Designing a minibinder against bacterial thioredoxin

The target is thioredoxin, from Gammaproteobacteria.

Target sequence: MNVEEIRSEQHFSDVLASNNKVLIDFWAPWCGPCRVMSPVFEQVADEKSDNIKAIKINIDDMPALAQKYGIRSIPSLLLLKNRLVISEHLGAAPKNDVLTWLNEH

Starting binder sequence: PPEEEYSSEEKEEVYRKLEELYEKLKKYREEVDKSSNGVYVTVFYVVERIIENGEPYDFTLEDLKEMLKHLEKFEEILEEEEENQ

Predicted starting complex, target first:
Amino acid sequence: MNVEEIRSEQHFSDVLASNNKVLIDFWAPWCGPCRVMSPVFEQVADEKSDNIKAIKINIDDMPALAQKYGIRSIPSLLLLKNRLVISEHLGAAPKNDVLTWLNEH
Amino acid sequence: PPEEEYSSEEKEEVYRKLEELYEKLKKYREEVDKSSNGVYVTVFYVVERIIENGEPYDFTLEDLKEMLKHLEKFEEILEEEEENQ
């Protein structure tokens, strides 16, 4: 519900224009750990919905965005502030680990 | 159970094919790193991590097959780019 799937580069640009803090889940259908992370990401998005915009980017659909952000591992969470990547979290993790990482920023 | 054992054998075969292709592409790492094909670069490095860590357990057989298809396509792309130099 609070996670928006990006459908185009323009859609992504619009989200960045409207939101100061954006949390991105880069994933692919062939990525087993991404499927494990998906419910965790949803829970994190729900808990942070008041101040972080949560989006998912399927790298099979959006290879140019994967390239732009140098995605070499999935799942990868990128935290953007004012369009700049300020931190990344690599790999699947429990909800509390992701929340701890987010609280550091 | 026979179902689990059978699936494991198929995973090992796909794993060997992934390893073989990865070792071929690993020799061309500079070309991989310069490629504009972002999804294939991601797959290359995901496969690298699996091969070097020996950890296919987080991936289903179908996941591994799809990753193999991606790497096979990447090989085709890299060979075409080399021919067009």
């Amino acid at each position: 519900m609070n996670v928006e799937e990006i459908r185009s580069e323009q859609h992504f640009s619009d989200v960045l224009a409207s939101n100061n803090k954006v949390l991105i889940d880069f994933w692919a259908p062939w990525c087993g750990p991404c499927r494990v992370m998906s419910p965790v990401f949803e829970q994190v998005a729900d808990e942070k919905s008041d101040n972080i915009k949560a989006i998912k980017i399927n790298i099979d659909d959006m290879p140019a965005l994967a390239q732009k952000y140098g995605i070499r591992s999935i799942p990868s969470l990128l935290l953007l502030k004012n369009r700049l990547v300020i931190s990344e979290h690599l790999g699947a993790a429990p909800k509390n680990d992701v929340l701890t990482w987010l609280n550091e920023h | 159970p026979p179902e689990e054992e059978y699936s494991s054998e198929e995973k090992e075969e796909v794993y060997r094919k992934l390893e073989e292709l990865y070792e071929k592409l690993k020799k061309y790492r500079e070309e991989v790193d310069k490629s504009s094909n972002g999804v294939y670069v991601t797959v290359f490095y995901v496969v690298e991590r699996i091969i070097e860590n020996g950890e296919p357990y987080d991936f289903t057989l179908e996941d591994l097959k799809e990753m193999l298809k991606h790497l096979e396509k990447f090989e085709e792309i890299l060979e075409e780019e080399e021919e067009n130099q």

A structure prediction model produced every structure and every binding outcome described here; nothing was measured in a laboratory.

The first step made two substitutions in the loop before the binder's second helix, p.Ser35Asn and p.Ser36Pro. Predicted affinity was about the same as for the starting design, which therefore stayed the working design. Both serines had made only slight contact with the target's Gln67, and so did their replacements. With so little contact at stake, a flat result is unsurprising.

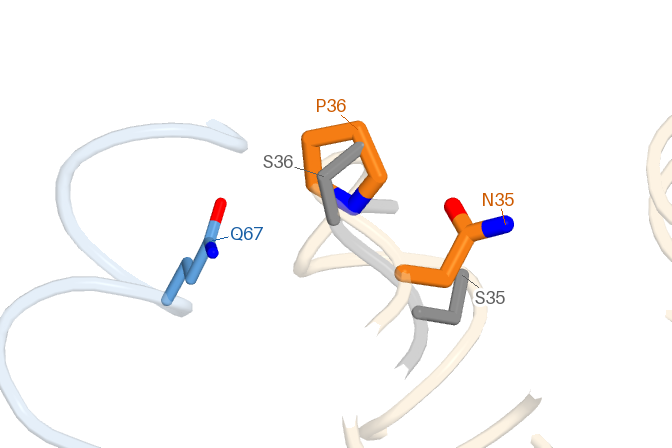
The p.Ser35Asn and p.Ser36Pro substitutions beside target Gln67, with old side chains in gray, new ones in orange and target residues in blue. Dashes in these pictures mark polar contacts in a single prediction; the text goes by what most predictions agree on, which may be fewer bonds.

The second step paired p.Val39Ile with p.Tyr45Phe, both in helix 2. Predicted affinity fell sharply, and the working design was kept. Val39 had been packed against the target's Ile59, Asp60 and Pro63, and Tyr45 against its Arg72. The model could not place the variant reliably, so its new contacts are unknown. The extra bulk of isoleucine may have been hard to fit, but the pair was not separated.

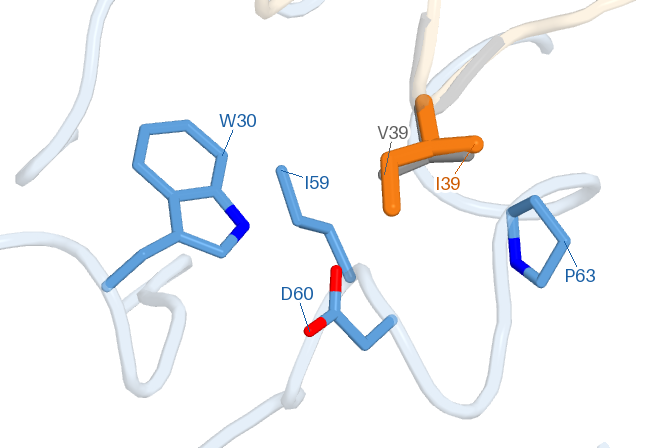
The p.Val39Ile substitution, with target Trp30, Ile59, Asp60 and Pro63.

Next came p.Ser35Thr, p.Val43Met and p.Phe59Asn together. The modelled interaction got weaker, and none of the three was kept. Thr35 still only grazed the target's Gln67, and Met43, in helix 2, still packed against Trp30. The clearer change was in the loop before helix 3: Phe59 had lain against the target's Cys31 and Pro33, while Asn59 instead hydrogen-bonded to the backbone of Gly32. Exchanging an aromatic contact for a polar one probably cost binding here.

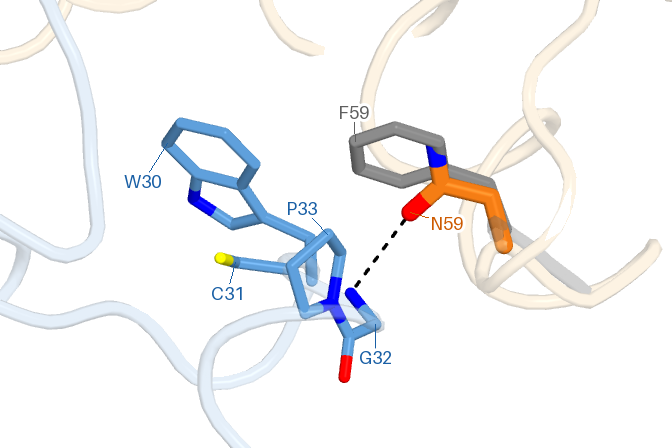
The p.Phe59Asn substitution, with target Trp30, Cys31, Gly32 and Pro33.

In the fourth step, p.Thr42Trp in helix 2 was combined with p.His70Met in helix 3. Predicted affinity dropped by a large margin, leaving the working design as it was. Thr42 had packed against the target's Ile59, Ile71 and Arg72 while its side chain hydrogen-bonded to the backbone of Ile71; His70 had hydrogen-bonded to Asp60. The variant had no dependable pose. Neither new side chain is well suited to replacing the hydrogen bond lost at its position, a likely part of the problem.

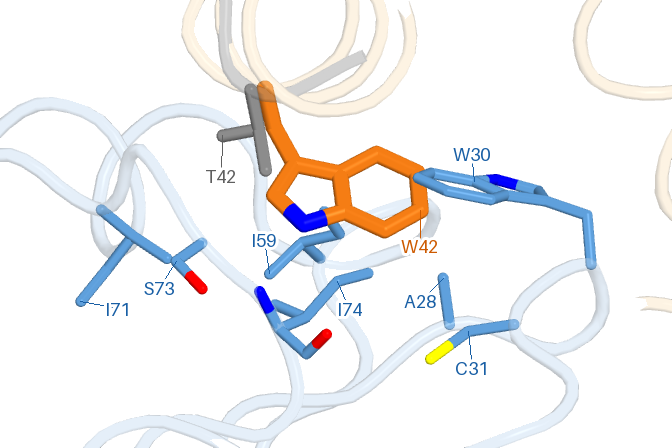
The p.Thr42Trp substitution, laid onto the earlier design's pose, with target Ala28, Trp30, Cys31, Ile59, Ile71, Ser73 and Ile74.

The fifth step changed p.Glu12Arg in helix 1 and p.Asp63Gly and p.Glu66Ala in helix 3. The modelled interaction became far weaker, and the substitutions were dropped. Glu12 had no steady contact with the target. Asp63, however, had packed against Trp30 and formed a salt bridge with the target's Arg35, and Glu66 had also packed against Trp30. The new pose was too uncertain to read, but glycine cannot supply the charge that paired with Arg35.

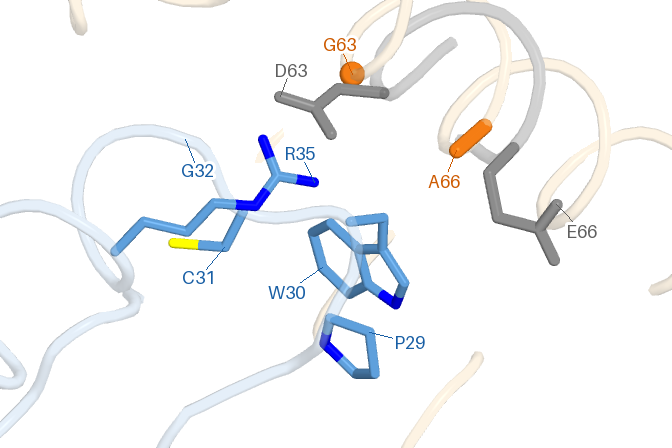
The p.Asp63Gly and p.Glu66Ala substitutions, with target Pro29, Trp30, Cys31, Gly32 and Arg35.

Step six brought together p.Asp33Arg, p.Tyr45Leu and p.Glu66Met. Predicted affinity again fell by a wide margin, so the working design did not change. Asp33, at the helix 1 side of the interface, had formed a salt bridge with the target's Arg72, the same residue Tyr45 packed against; Glu66 had lain on Trp30. No reliable pose emerged. Arginine at position 33 would set like charges near each other, a plausible source of trouble, though three changes were made at once.

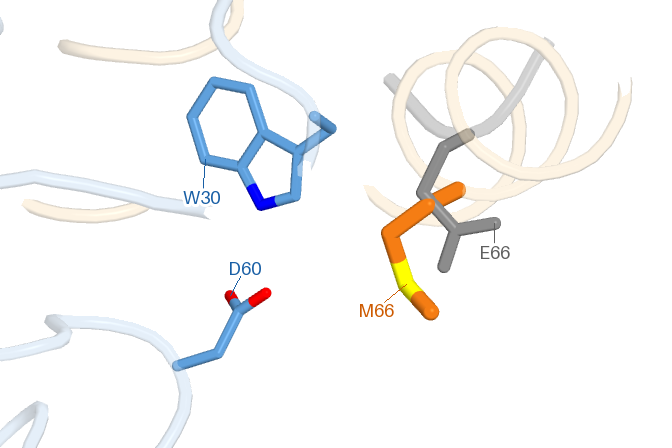
The p.Glu66Met substitution, with target Trp30 and Asp60.

The seventh step tested p.Tyr45Gly with p.Glu66Gln. The modelled interaction weakened, and neither change was retained. Gly45 made only faint contact with the target's Arg72, where Tyr45 had packed. Gln66 kept the contact with Trp30. Nearby, the unchanged Thr42 exchanged its packing on Arg72 for packing on Ser73. Losing the tyrosine side chain is the more visible change, although the charge lost at position 66 could also matter.

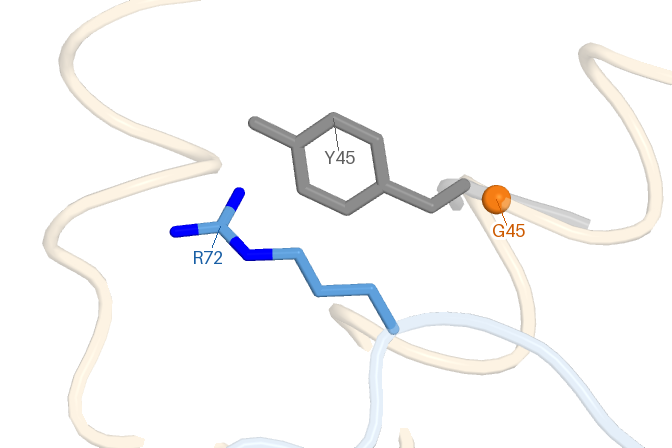
The p.Tyr45Gly substitution, with target Arg72.

Step eight joined p.Ser36Arg to p.Tyr45Asn. Predicted affinity declined, and the working design stood. Arg36 touched the target's Gln67 as lightly as Ser36 had. Asn45 replaced the tyrosine's packing on Arg72 with a hydrogen bond to that residue's backbone, while Thr42 gained packing on Ser73 and lost it on Ile71. The new hydrogen bond apparently did not make up for the lost aromatic surface.

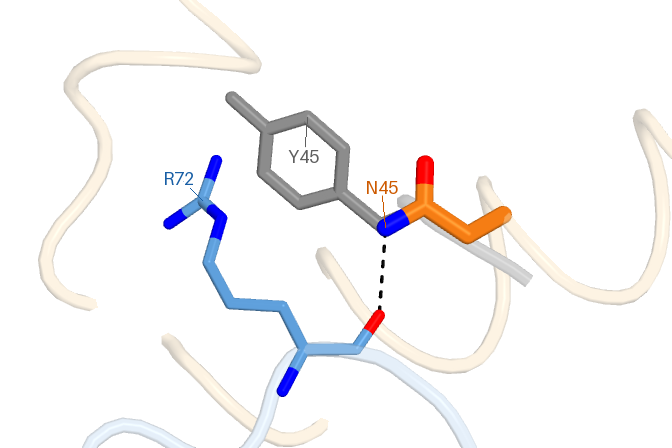
The p.Tyr45Asn substitution, with target Arg72.

For the ninth step, p.Tyr45Gly returned, now alongside p.Arg49Asn in helix 2 and p.Met67Arg in helix 3. The result was a much weaker modelled interaction, and all three were set aside. Arg49 had hydrogen-bonded to the target's Ser73, and Met67 had packed against Trp30. The variant's placement was not trustworthy. Putting a charged side chain where a non-polar one had met Trp30 may have hurt, but the blame cannot be divided.

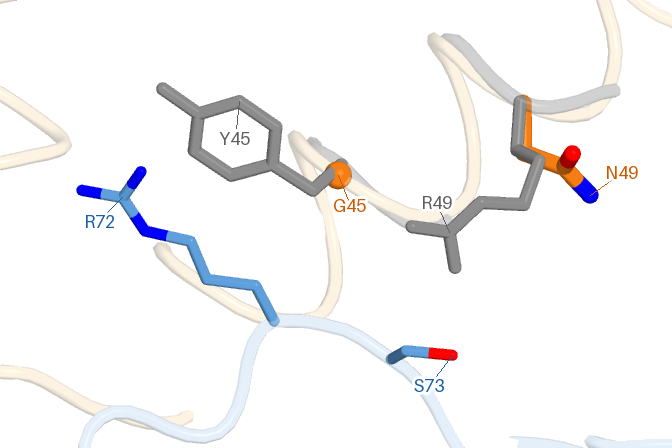
The p.Arg49Asn and p.Tyr45Gly substitutions, laid onto the earlier design's pose, with target Arg72 and Ser73.

The tenth step consisted of p.Tyr45Glu, p.Glu66Asp and p.Met67Pro. Predicted affinity fell far below that of the working design, which was retained. These positions had covered the target's Arg72 (Tyr45) and Trp30 (Glu66 and Met67), and the model gave no firm pose for their replacements. Proline tends to disrupt a helix, so Pro67 may have disturbed helix 3 itself.

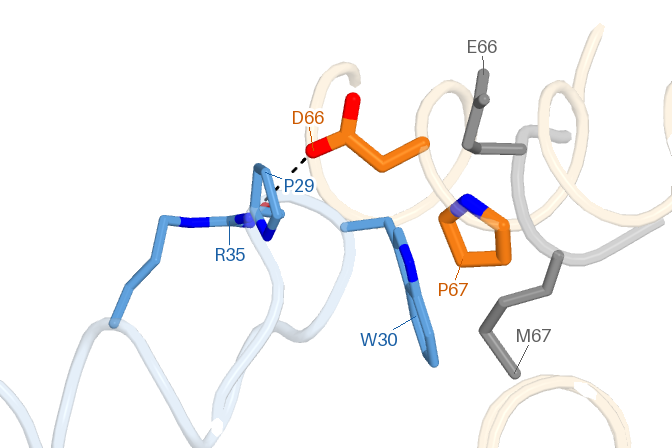
The p.Glu66Asp and p.Met67Pro substitutions, with target Pro29, Trp30 and Arg35.

Step eleven combined p.Ser36Met, p.Val46Gly and p.Glu66Lys. The modelled interaction was far weaker, and the working design remained in place. Ser36 had barely met the target's Gln67, but Val46, in helix 2, and Glu66 had both packed against Trp30. The model was not confident where the variant sat. Glycine removes the non-polar side chain at position 46, a reasonable partial explanation, with the charge reversal at 66 another candidate.

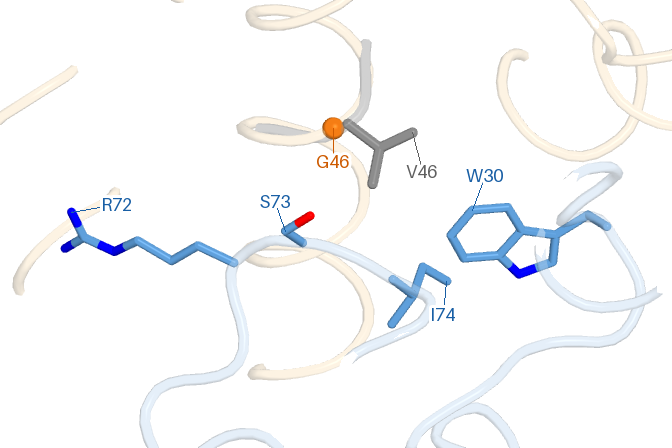
The p.Val46Gly substitution, laid onto the earlier design's pose, with target Trp30, Arg72, Ser73 and Ile74.

In step twelve the substitutions were p.Val39Ala in helix 2 and p.Tyr57Asp in the loop before helix 3. Predicted affinity rose, and both were carried into the working design. Ala39 kept packing on the target's Ile59 but gave up Asp60 and Pro63. Position 57 had no steady target contact before or after. Elsewhere, Asp58 gained packing on Gly32 and Thr42 lost it on Arg72. A smaller side chain may sit more easily at position 39, though Asp57 could have contributed.

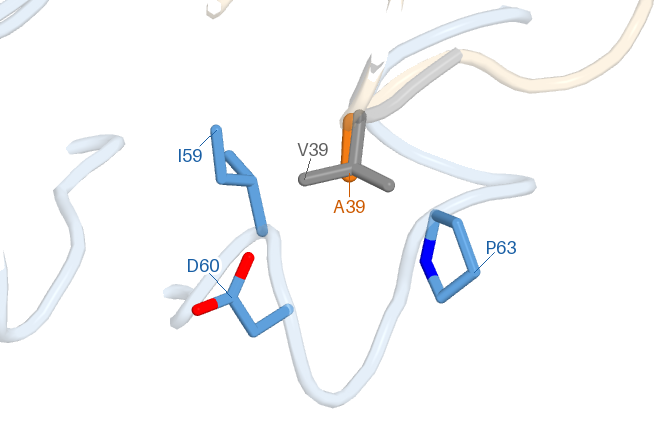
The p.Val39Ala substitution, with target Ile59, Asp60 and Pro63.

Step thirteen introduced p.Val43Tyr and p.Asp58Ile. The modelled interaction weakened greatly, so neither entered the working design. Val43 had packed against the target's Trp30, and Asp58 against Gly32, Pro33 and Val36. With no reliable pose for the variant, the new contacts cannot be described. The much larger tyrosine may not have fitted against Trp30, but the two changes were not tested apart.

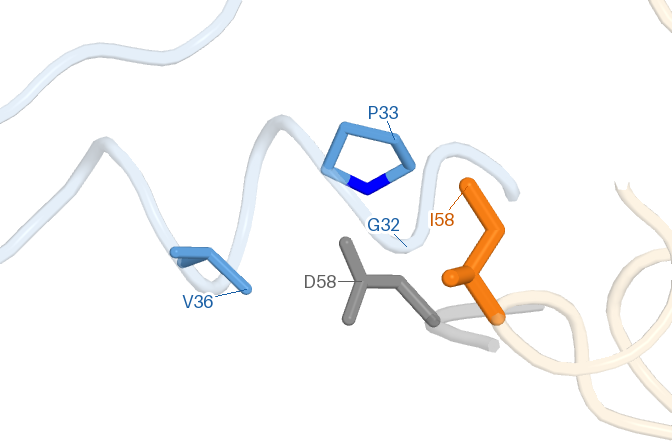
The p.Asp58Ile substitution, laid onto the earlier design's pose, with target Gly32, Pro33 and Val36.

Step fourteen tried p.Phe59Tyr with p.Asp63Gly. Predicted affinity fell heavily, and the working design was left alone. Tyr59 held the same packing on the target's Cys31 and Pro33 as Phe59. Gly63 barely met Trp30 and lost the salt bridge with Arg35, while Asp58 lost its packing on Gly32. The missing negative charge at position 63 is the likelier cause.

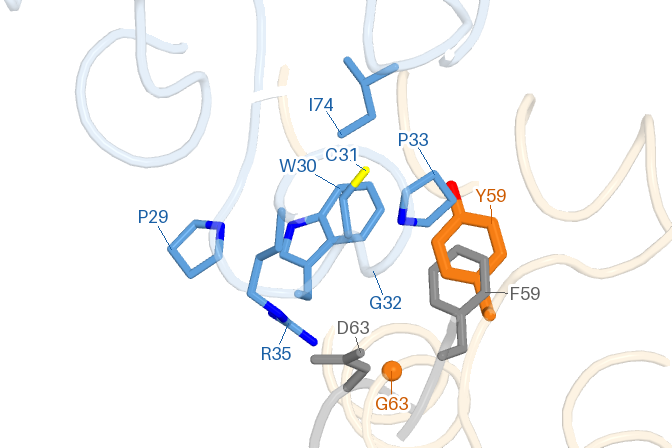
The p.Phe59Tyr and p.Asp63Gly substitutions, with target Pro29, Trp30, Cys31, Gly32, Pro33, Arg35 and Ile74.

Step fifteen paired p.Ser36Pro with p.Asp58Leu. The modelled interaction got stronger, and both became part of the working design. Pro36 still made only slight contact with the target's Gln67. Leu58 packed on Pro33 alone, without the Gly32 and Val36 contacts of Asp58. A non-polar side chain suits proline, which may outweigh the shorter contact list; Pro36 had made no clear difference when tried with Asn35, but its share here is not isolated.

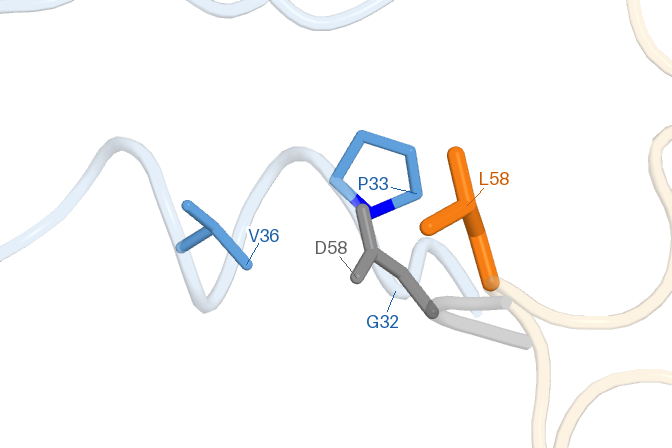
The p.Asp58Leu substitution, with target Gly32, Pro33 and Val36.

In step sixteen, p.Thr42Ile was made with p.Glu66Asp. Predicted affinity fell, and Thr42 and Glu66 stayed. Ile42 packed on more of the target, adding Trp30 and Arg72 to Ile59, Ile71 and Ile74, but it could not keep the side-chain hydrogen bond to the backbone of Ile71. Asp66 still packed on Trp30. The lost hydrogen bond probably mattered more than the added packing.

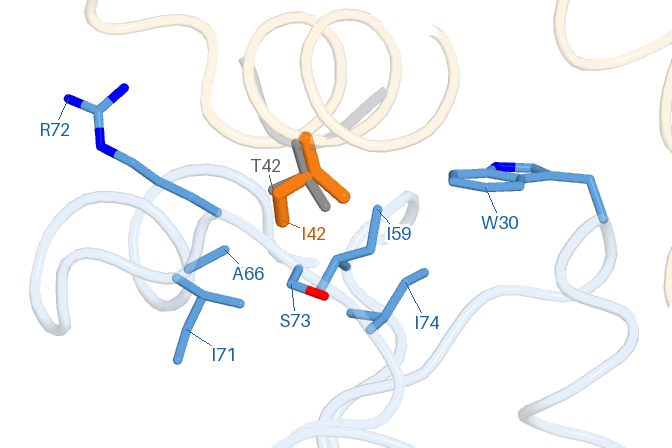
The p.Thr42Ile substitution, with target Trp30, Ile59, Ala66, Ile71, Arg72, Ser73 and Ile74.

Step seventeen comprised p.Pro56Glu, p.Phe59Tyr and p.Glu76Lys. Predicted affinity improved, and the working design took on all three. Tyr59 packed on the target's Cys31 and Pro33 just as Phe59 had, and positions 56 and 76 had no steady target contact before or after. The listed contacts do not explain the gain, and it cannot be assigned to any one change.

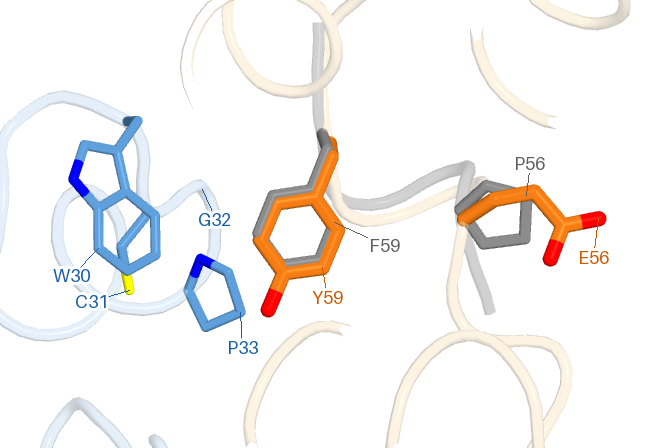
The p.Phe59Tyr and p.Pro56Glu substitutions, with target Trp30, Cys31, Gly32 and Pro33.

Step eighteen put p.Asp33Tyr together with p.Glu66Asn. The modelled interaction became much weaker, and the working design was unchanged. Tyr33 packed on the target's Arg72 but could not form the salt bridge Asp33 had made. Asn66 still packed on Trp30. Loss of the negative charge facing Arg72 is the probable main cost, with the charge lost at 66 a possible addition.

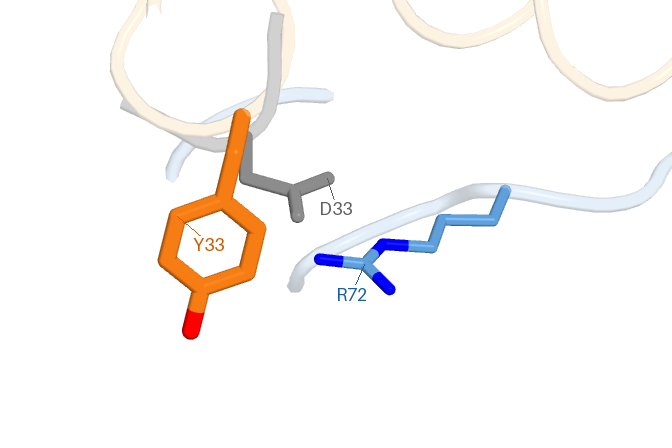
The p.Asp33Tyr substitution, with target Arg72.

Step nineteen made p.Ala39Gly and p.Tyr59Phe. Predicted affinity fell steeply, and Ala39 and Tyr59 were kept. Gly39 only brushed the target's Ile59, Pro63 and Ala66, and Thr42 lost its packing on Ile74. Phe59 retained the contacts with Cys31 and Pro33. Glycine, with no side chain to pack and a tendency to loosen helices, is the likelier culprit.

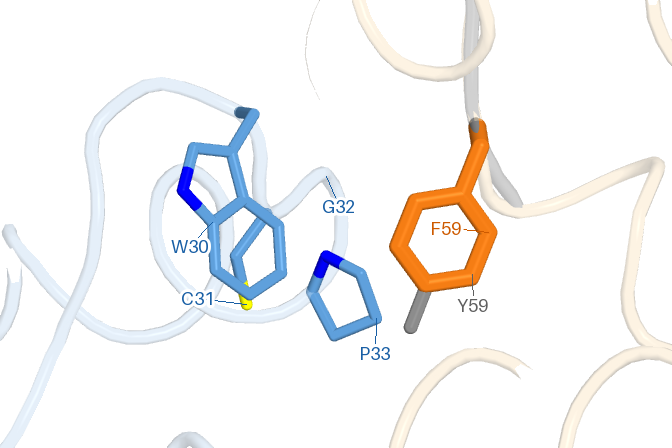
The p.Tyr59Phe substitution, with target Trp30, Cys31, Gly32 and Pro33.

The best design overall was therefore the one reached at step seventeen, carrying Pro36, Ala39, Glu56, Asp57, Leu58, Tyr59 and Lys76. Its predicted affinity was far above that of the starting design, with a confidently modelled interface.

Final binder sequence: PPEEEYSSEEKEEVYRKLEELYEKLKKYREEVDKSPNGAYVTVFYVVERIIENGEEDLYTLEDLKEMLKHLEKFEKILEEEEENQ

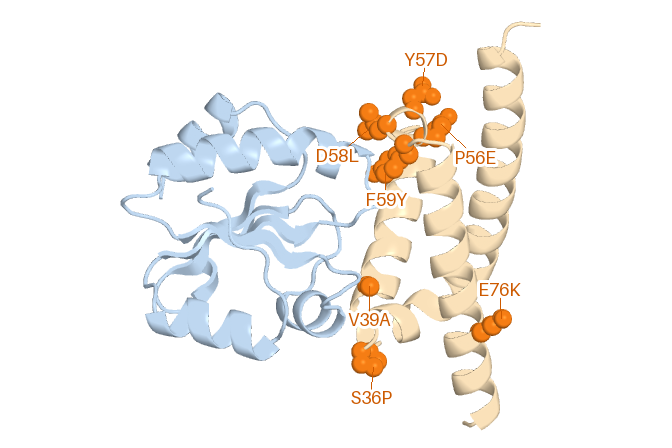
The whole final complex, with the target in pale blue, the binder in pale orange and the side chains that differ from the start as orange spheres.

For this target, the predictions favor a binder that covers Trp30 with the non-polar residues Val43, Val46 and Met67, alongside Asp63 and Glu66. Asp63 should stay acidic to pair with the target's Arg35, and Asp33 to pair with Arg72; every replacement at either position came with a large loss. Glu66 is best left alone, since all its replacements accompanied losses, though never in isolation. The same holds for Tyr45, beside Arg72. Position 42 favors a small side chain that can both pack and hydrogen-bond to the backbone of Ile71, as threonine does. Position 39 appears to want alanine: isoleucine and glycine each appeared in much weaker variants, again with other changes present. Around the target's Pro33, leucine at 58 and an aromatic residue at 59 look favorable, while the choice between tyrosine and phenylalanine is unsettled. His70, which hydrogen-bonds to Asp60, is worth keeping, on the evidence of one combined test. The things to avoid are lost or reversed charge opposite the two arginines, glycine or proline within the contacting helices, and added bulk where helix 2 meets the target.